The target is a 4-vinyl reductase 4VR domain-containing protein from Chloroflexota.

Target sequence: MKGIIFKLFEEYTENALGREVLTEAKRRCGLEKAIFLATSSYPDEQLFSLVKAVAEVAQKSVDEVLYECGKYAIKPLSEIYSPFFRAESAKDFLKKMDRVHVSMTRSLPDARPPRFTYREPSERELVIVYRSPRRLCTFAKGLIAGVAEYFQEQITVEEKHCMKQGHPACELHLTFGET

Starting binder sequence: NDEFKKVLKFMKKEIDEAAKESDNPEDVKIAKKIYDKMVKALKNGDDDEAFIYLMYYIFYLLFF

Predicted complex (target, then binder):
């Protein structure tokens, strides 16, 4: 995980659940003195241990905390990286990510970009398939909900789990509702 | 334009902090490569290409 995910999670926890929840959760994980640098990599299990601790202290499920964090993250990202969010609609924005993935795979192959596949079954639908642990699927659904809120649109998300080359994958079926 | 210029300053700050403080010097290598490509695109006046590299940077931070 990149440190930006940890920073966004800390910010979500403090603002939505309270500083006391964050302080206790970090104590349980031995992260009291941890400083997360946005572009640095940290062990995935370090994040999931912190998420679990926050969920326990706040008396929420892990899935609820991951979803809410994902939804929270869009606003601060849009304030820092505002050109990134230039699009005519939520669907347009998400389709631009497919073009980025293709271009990044060609121009930066040594970066090992994550594998996303996009399908467009109809004008109001998008299917996104991405290799991820089940826990990150819930976070991705949160991000999509945040995108919907940012563009002031309705997006219904149906999650399926599948195996891609022997690995778990998220299959997210998006339906774009009202404009 | 000023919006891309502000984002570049923020990206450089993030990369420089990680280069100075990180235990893993490989952490900044890809981010720095993306940053340099974005700078080159803007110098060439290709805002569409610069936008693509900004999308690479965010995608890299969120999903890697």
């Amino acid at each position: 995980m990149k440190g930006i995910i940890f920073k966004l999670f800390e910010e979500y926890t403090e603002n939505a659940l309270g500083r006391e929840v964050l302080t206790e959760a970090k104590r349980r994980c031995g992260l009291e003195k941890a400083i997360f640098l946005a572009t640095s990599s940290y062990p995935d299990e370090q994040l999931f241990s912190l998420v679990k601790a926050v969920a326990e202290v706040a008396q929420k499920s892990v899935d609820e905390v991951l979803y809410e964090c994902g939804k929270y993250a869009i606003k601060p990202l849009s304030e820092i990286y505002s050109p990134f969010f230039r699009a005519e609609s939520a669907k347009d924005f998400l389709k631009k990510m497919d073009r980025v993935h293709v271009s990044m795979t060609r121009s930066l192959p040594d970066a090992r970009p994550p594998r996303f596949t996009y399908r467009e079954p109809s004008e109001r639908e998008l299917v996104i398939v991405y290799r991820s642990p089940r826990r990150l699927c819930t976070f991705a659904k949160g991000l999509i909900a945040g995108v919907a809120e940012y563009f002031q649109e309705q997006i219904t998300v149906e999650e399926k789990h599948c195996m891609k080359q022997g690995h778990p994958a998220c299959e997210l079926h998006l339906t774009f509702g009202e404009t | 334009n000023d919006e891309f210029k502000k984002v570049l300053k923020f990206m450089k700050k993030e990369i420089d902090e990680a280069a100075k403080e990180s235990d893993n010097p490989e952490d900044v290598k890809i981010a720095k490569k993306i940053y340099d490509k974005m700078v080159k695109a803007l110098k060439n006046g290709d805002d569409d290409e610069a936008f693509i590299y900004l999308m690479y940077y965010i995608f890299y931070l969120l999903f890697f």

Every structure and outcome here is a computational prediction, and none has been tested at the bench.

We begin with two substitutions in the binder, S22E and F63I. S22, in a loop, hydrogen bonds to target S40, while F63, in helix 3, lies against target P114, F116 and L143. The pair is predicted to impair binding. E22 finds no stable partner, and I63 only grazes target I5 and L143. Either the lost bond or the lost ring could be responsible. The starting design remains the template, the best design so far, on which we build.

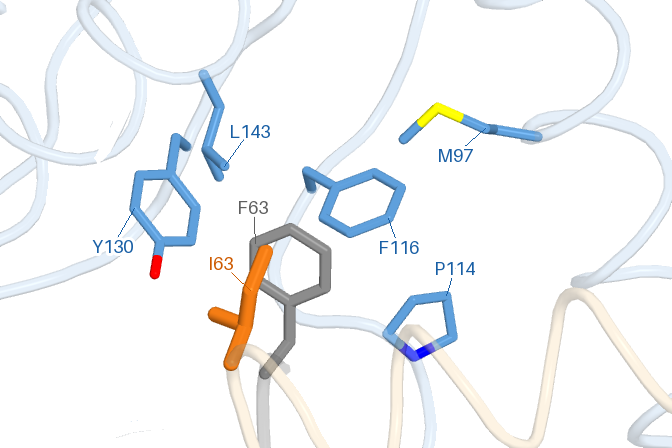
F63I near target P114, F116 and L143, with the old side chain gray, the new one orange and target residues blue. The close-ups each come from a single predicted structure, whose polar contacts are dashed; the text goes by what most predictions agree on, which may be fewer bonds.

Round two makes E3L, E14H and I15V in helix 1. E3 meets target S82, P83 and R86, E14 touches target A38 and hydrogen bonds to target Y81, and I15 brushes target T39. The calculation strongly disfavors the set, and we discard it. The binder can no longer be placed reliably, so lost polar interactions are only a possible explanation.

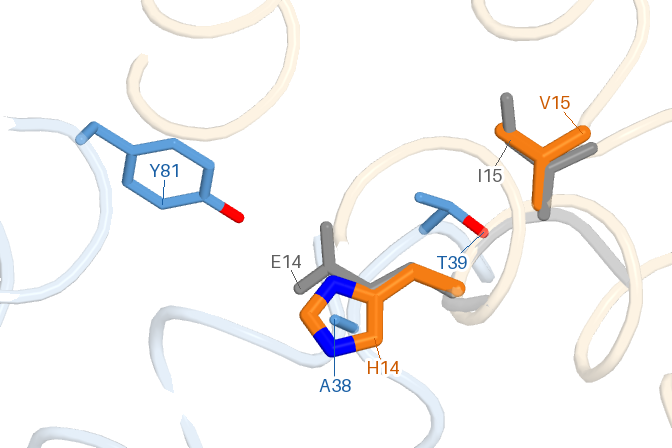
E14H and I15V beside target A38, T39 and Y81.

Next come Y57F and F59L in helix 3. Y57 rests against target T39 and Y81, and F59 against target P114 and F116. This is predicted to be deleterious, so the template stands. F57 keeps the same neighbors, but L59 shifts to target M97, and the bond from binder E14 to target Y81 disappears. We cannot separate the cost of removing the hydroxyl from that of removing the ring.

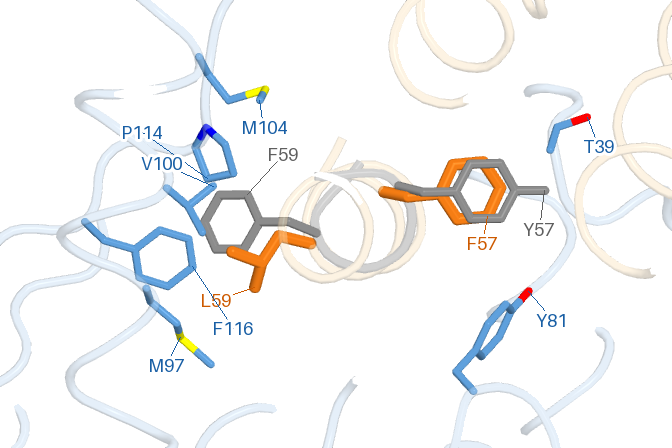
Y57F and F59L among target T39, Y81, M97, P114 and F116.

Round four stays in helix 3 with M55A and L62M. M55 contacts target F84, K96 and V100, while L62 reaches only target L77. The pair is predicted to improve binding and becomes the template. A55 still touches target F84 and V100, and M62 now sits among target I5, L8, L77 and F139. The longer, flexible methionine plausibly fills this hydrophobic pocket better than leucine, although the alanine may contribute too.

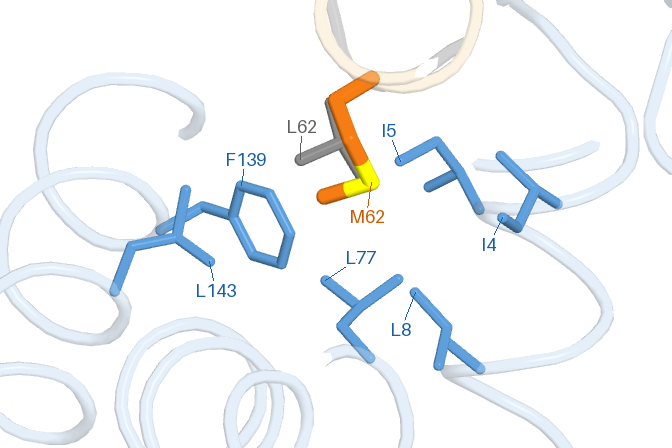
L62M among target I5, L8, L77 and F139.

On that template we try E14Q and D27A. E14 meets target A38 and Y81, while D27, in helix 2, forms a salt bridge with target K2 and hydrogen bonds to target S41. The result is predicted to be neutral, and neither is kept. Q14 preserves the glutamate's contacts and adds a backbone bond to target T39, and A27 leans on target K2. The aspartate's polar interactions appear dispensable, or else are compensated.

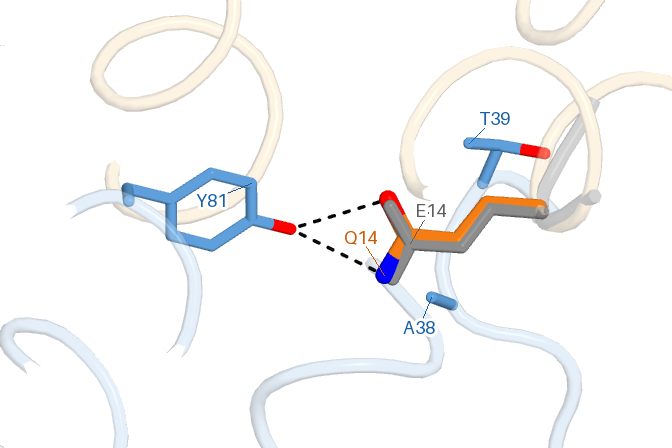
E14Q with target A38, T39 and Y81.

Round six pairs F10R in helix 1 with L61Y in helix 3. F10 covers target I80 and Y81, and L61 lies against target I4 and T39. The pair is predicted to be strongly deleterious and is dropped. R10 retains only target I80, Y61 trades target I4 for K2, and binder M62 loses target F139. A charge on a hydrophobic patch, a bulky ring in a leucine's space, or both may disturb the fit.

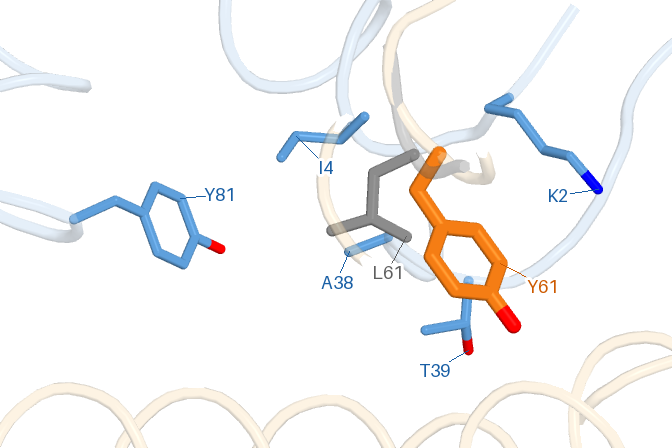
L61Y near target K2, I4 and T39.

Now consider K37R, Y56M and F64N. K37, in helix 2, touches target L108. Y56, in helix 3, lies along the target from V100 to L108, bonding to its backbone, and the terminal F64 contacts target M104 and the loop from A111 to P114. The calculation shows no clear preference, so the template stays. M56 retains target S103, M104 and L108, while R37 and N64 bond to the target backbone at S107 and A111, respectively. These new bonds may offset what the rings supplied.

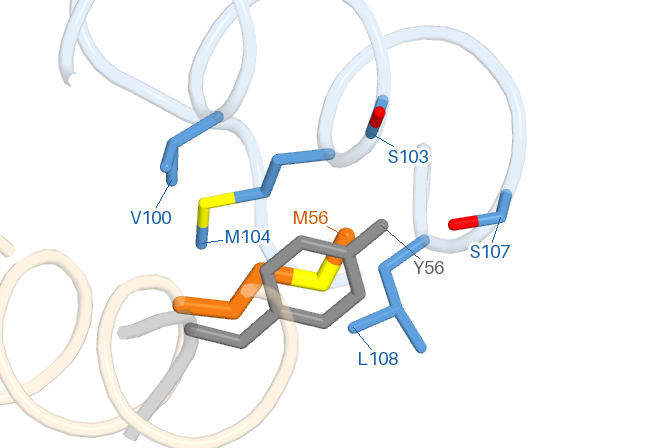
Y56M alongside target V100, S103, M104, S107 and L108.

Round eight combines I52L, F59D and F64N. I52, in helix 3, skims target S103, F59 contacts target M97, V100, P114 and F116, and F64 lies on target M104 and the nearby loop. The set is predicted to be neutral and is not retained. L52 gains target V100, D59 makes only glancing contact with target H101 and F116, and N64 touches target R112. The contacts do not explain why losing so much hydrophobic surface costs so little.

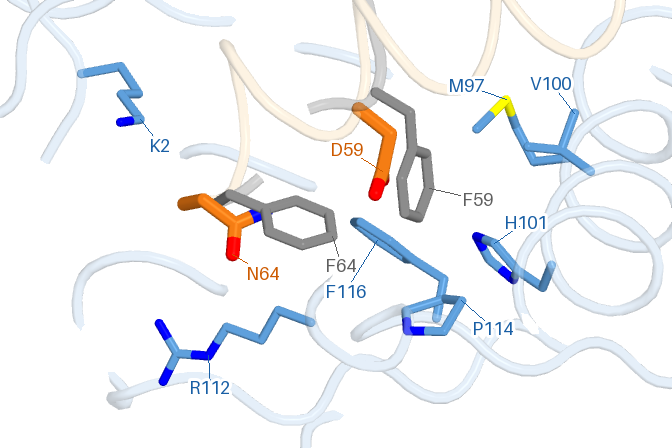
F59D and F64N near target M97, H101, R112 and F116.

Back in helix 1, E3Q and E14Q replace acids with amides. E3 contacts target S82 and P83, and E14 target A38 and Y81. Predicted binding is essentially unchanged, and we keep the template. Q3 hydrogen bonds to target R86, and Q14 holds its partners, including the bond to target Y81. Neither position seems to need a negative charge.

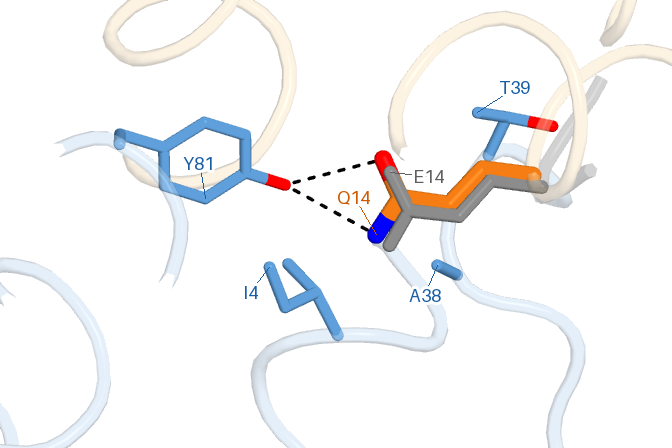
E14Q beside target I4, A38, T39 and Y81.

Round ten brings V7T and D27A. V7, in helix 1, sits against target Y81 and P83, and D27 engages target K2 and S41. The calculation neither favors nor disfavors the pair, which we leave behind. T7 stays against target Y81 and bonds to the backbone of target I80, while A27 touches target K2. Threonine's resemblance to valine in shape probably helps it fit.

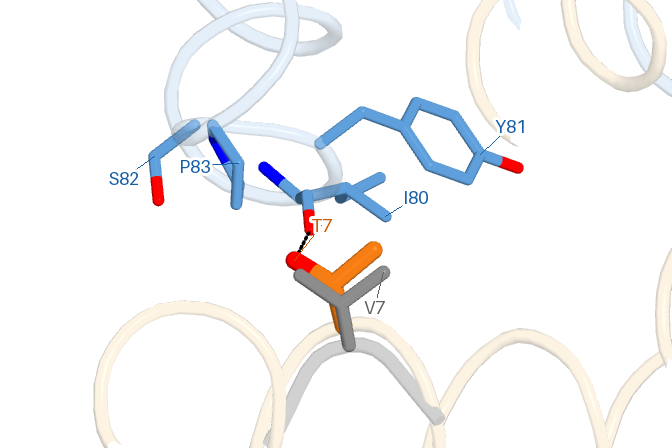
V7T next to target I80, Y81 and P83.

Then we have E3D and D27I, where E3 meets target S82 and P83, and D27 bonds to target K2 and S41. This is predicted to be neutral, and the template holds. D3 keeps only target P83, and I27 rests against target K2 and S41 without polar bonds. Again, position 27 appears to tolerate a nonpolar side chain.

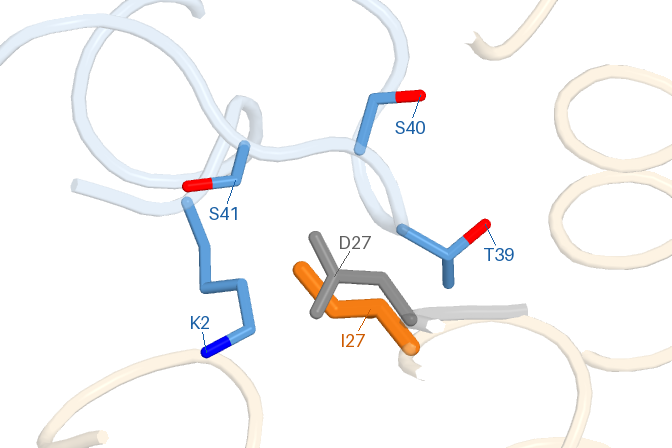
D27I with target K2, S40 and S41.

Round twelve makes A18L and D27N. A18, in helix 1, lightly touches target L37, T39 and S40, and D27 pairs with target K2 and S41. The change is predicted to impair binding severely and is rejected. L18 presses against target T39 and S40, and N27 bonds to target S41 without the salt bridge. Since other variants lose that bridge harmlessly, crowding by leucine is the likelier cause, though it is not tested alone.

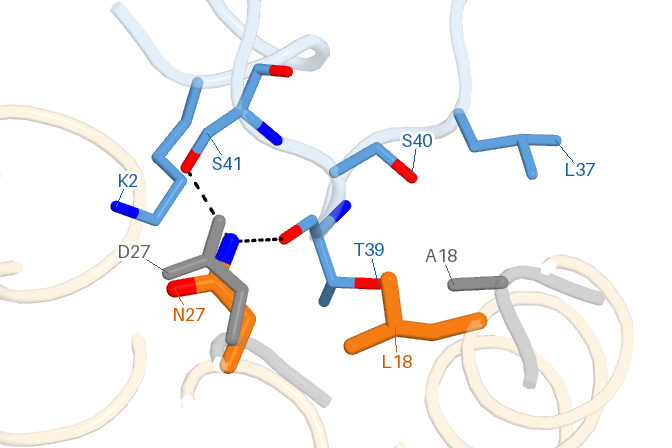
A18L and D27N around target K2, T39, S40 and S41.

What about E3I and F10G? E3 contacts target S82 and P83, and F10 covers target I80 and Y81. The pair is disfavored by the calculation, leaving the template in place. I3 touches only target P83, and G10 has no lasting contact. Glycine removes the ring and tends to destabilize helices, so it is a reasonable suspect, but isoleucine may share the blame.

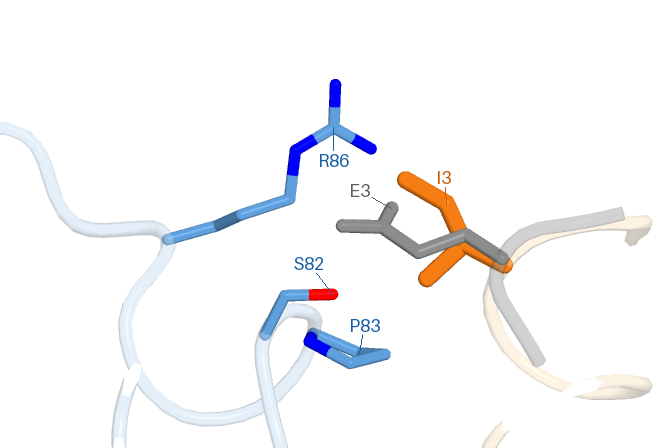
E3I near target S82, P83 and R86.

Round fourteen introduces E21A and N24S. E21, at the end of helix 1, touches target L37, while N24, in the following loop, has no consistent partner on the target. The pair is predicted to be beneficial, and both enter the template. A21 largely withdraws from target L37, while S24 meets target S40 and bonds to the backbone of target S41. Binder Y57 also gains a bond to target T39. The serine may fasten the two loops together, though its effect is not isolated.

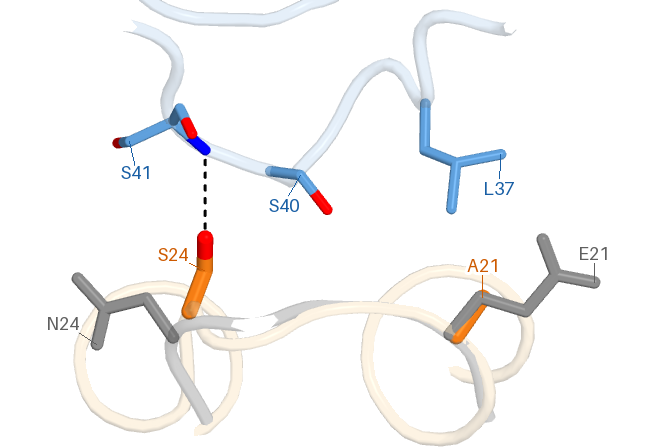
E21A and N24S beside target L37, S40 and S41.

From here we try E14L and E17W in helix 1. E14 touches target A38 and bonds to target Y81, and E17 grazes target L37. The pair is predicted to be deleterious and is set aside. W17 lies against target L37, but L14 makes only faint contacts, and binder Y57 loses its bond to target T39. Given that glutamine is tolerated, position 14 may need a side chain able to reach and bond to target Y81.

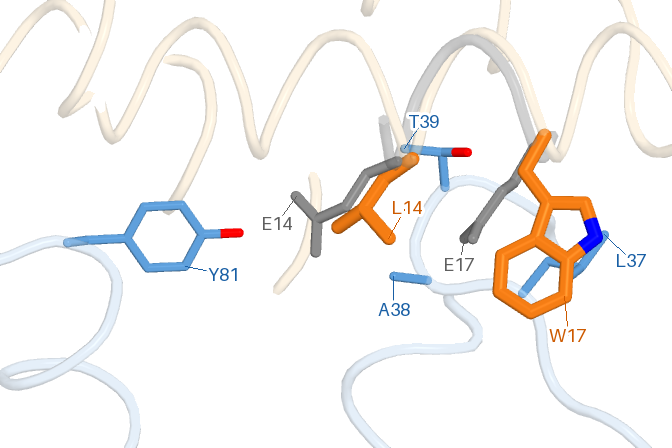
E14L and E17W with target L37, A38, T39 and Y81.

Round sixteen combines E3Y, S24D and L54D. E3 bonds to target S82 and R86, S24 meets target S40 and S41, and L54, in helix 3, rests on target P83 and F84. The calculation heavily disfavors the set, so the template is unchanged. No dependable arrangement of the complex emerges. Burying an aspartate against a hydrophobic surface could be costly, but any of the substitutions may contribute.

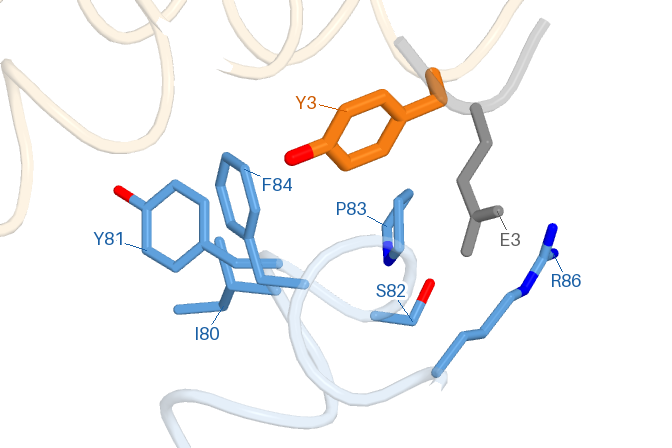
E3Y near target S82, P83, F84 and R86.

Next are K37E and F59M. K37 touches target L108, and F59 contacts target M97, V100 and F116. The pair is predicted to be neutral and is not adopted. E37 scarcely reaches target L108, while M59 keeps the ring's partners and adds target P114. Methionine seems an adequate stand-in here.

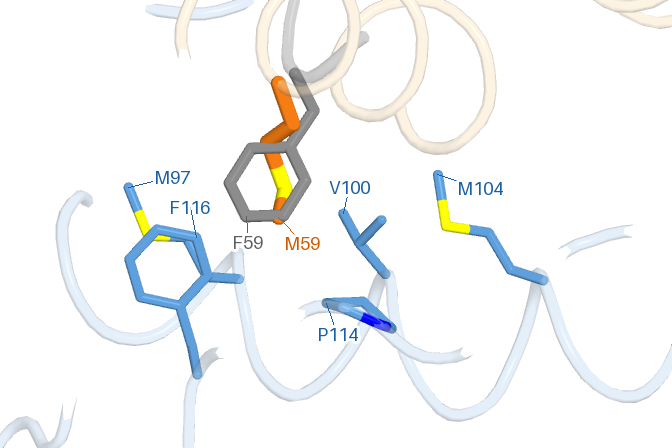
F59M among target M97, V100, P114 and F116.

Round eighteen makes F10W, I58V and F59L. F10 covers target I80 and Y81, I58 in helix 3 meets target Y81 and F84, and F59 contacts target M97, V100 and F116. The set is favored by the calculation and becomes the template. W10 and V58 keep the same partners, and L59 retains target M97 and V100. The broader tryptophan may cover its patch better, but the contacts do not settle this. Notice that F59L also appears in a disfavored pair in round three, so we cannot call it beneficial by itself.

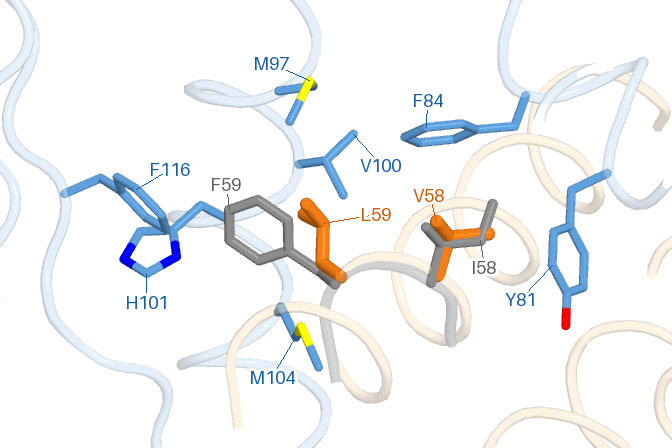
I58V and F59L with target Y81, F84, M97, V100 and F116.

The best design overall therefore carries F10W, E21A, N24S, M55A, I58V, F59L and L62M. The calculation favors it by a wide margin over the start and models its interface with confidence.

Final binder sequence: NDEFKKVLKWMKKEIDEAAKASDSPEDVKIAKKIYDKMVKALKNGDDDEAFIYLAYYVLYLMFF

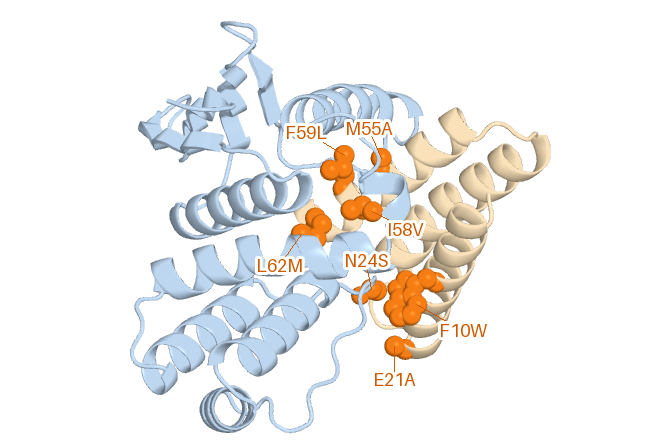
The final complex, with the target pale blue, the binder pale orange and side chains that differ from the start as orange spheres.

So what does this target want? The predictions favor a largely hydrophobic helix 3 at the center of the interface. Binder F51, L54, A55 and V58 gather around target F84, L61 meets target I4, M62 reaches the pocket lined by target I5, L8, L77 and F139, and F63 sets a ring against target F116 and L143. Binder positions 56, 59 and 64 also contact the target, but accept nonaromatic replacements in some combinations.

Around that core, the predictions favor an aromatic residue at binder position 10 over target I80 and Y81, glutamate or glutamine at 14 to bond to target Y81, and a small residue at 18. Serine at 24, beside target S40 and S41, is favored together with alanine at 21. Position 3 tolerates the acids and the amide tried, and position 27 can do without its charge.

The choices to avoid, each seen only alongside other substitutions in disfavored designs, are removing the ring at binder position 10 or 63, placing leucine or histidine at 14, adding bulk at 18 or 61, and putting a charge at 54.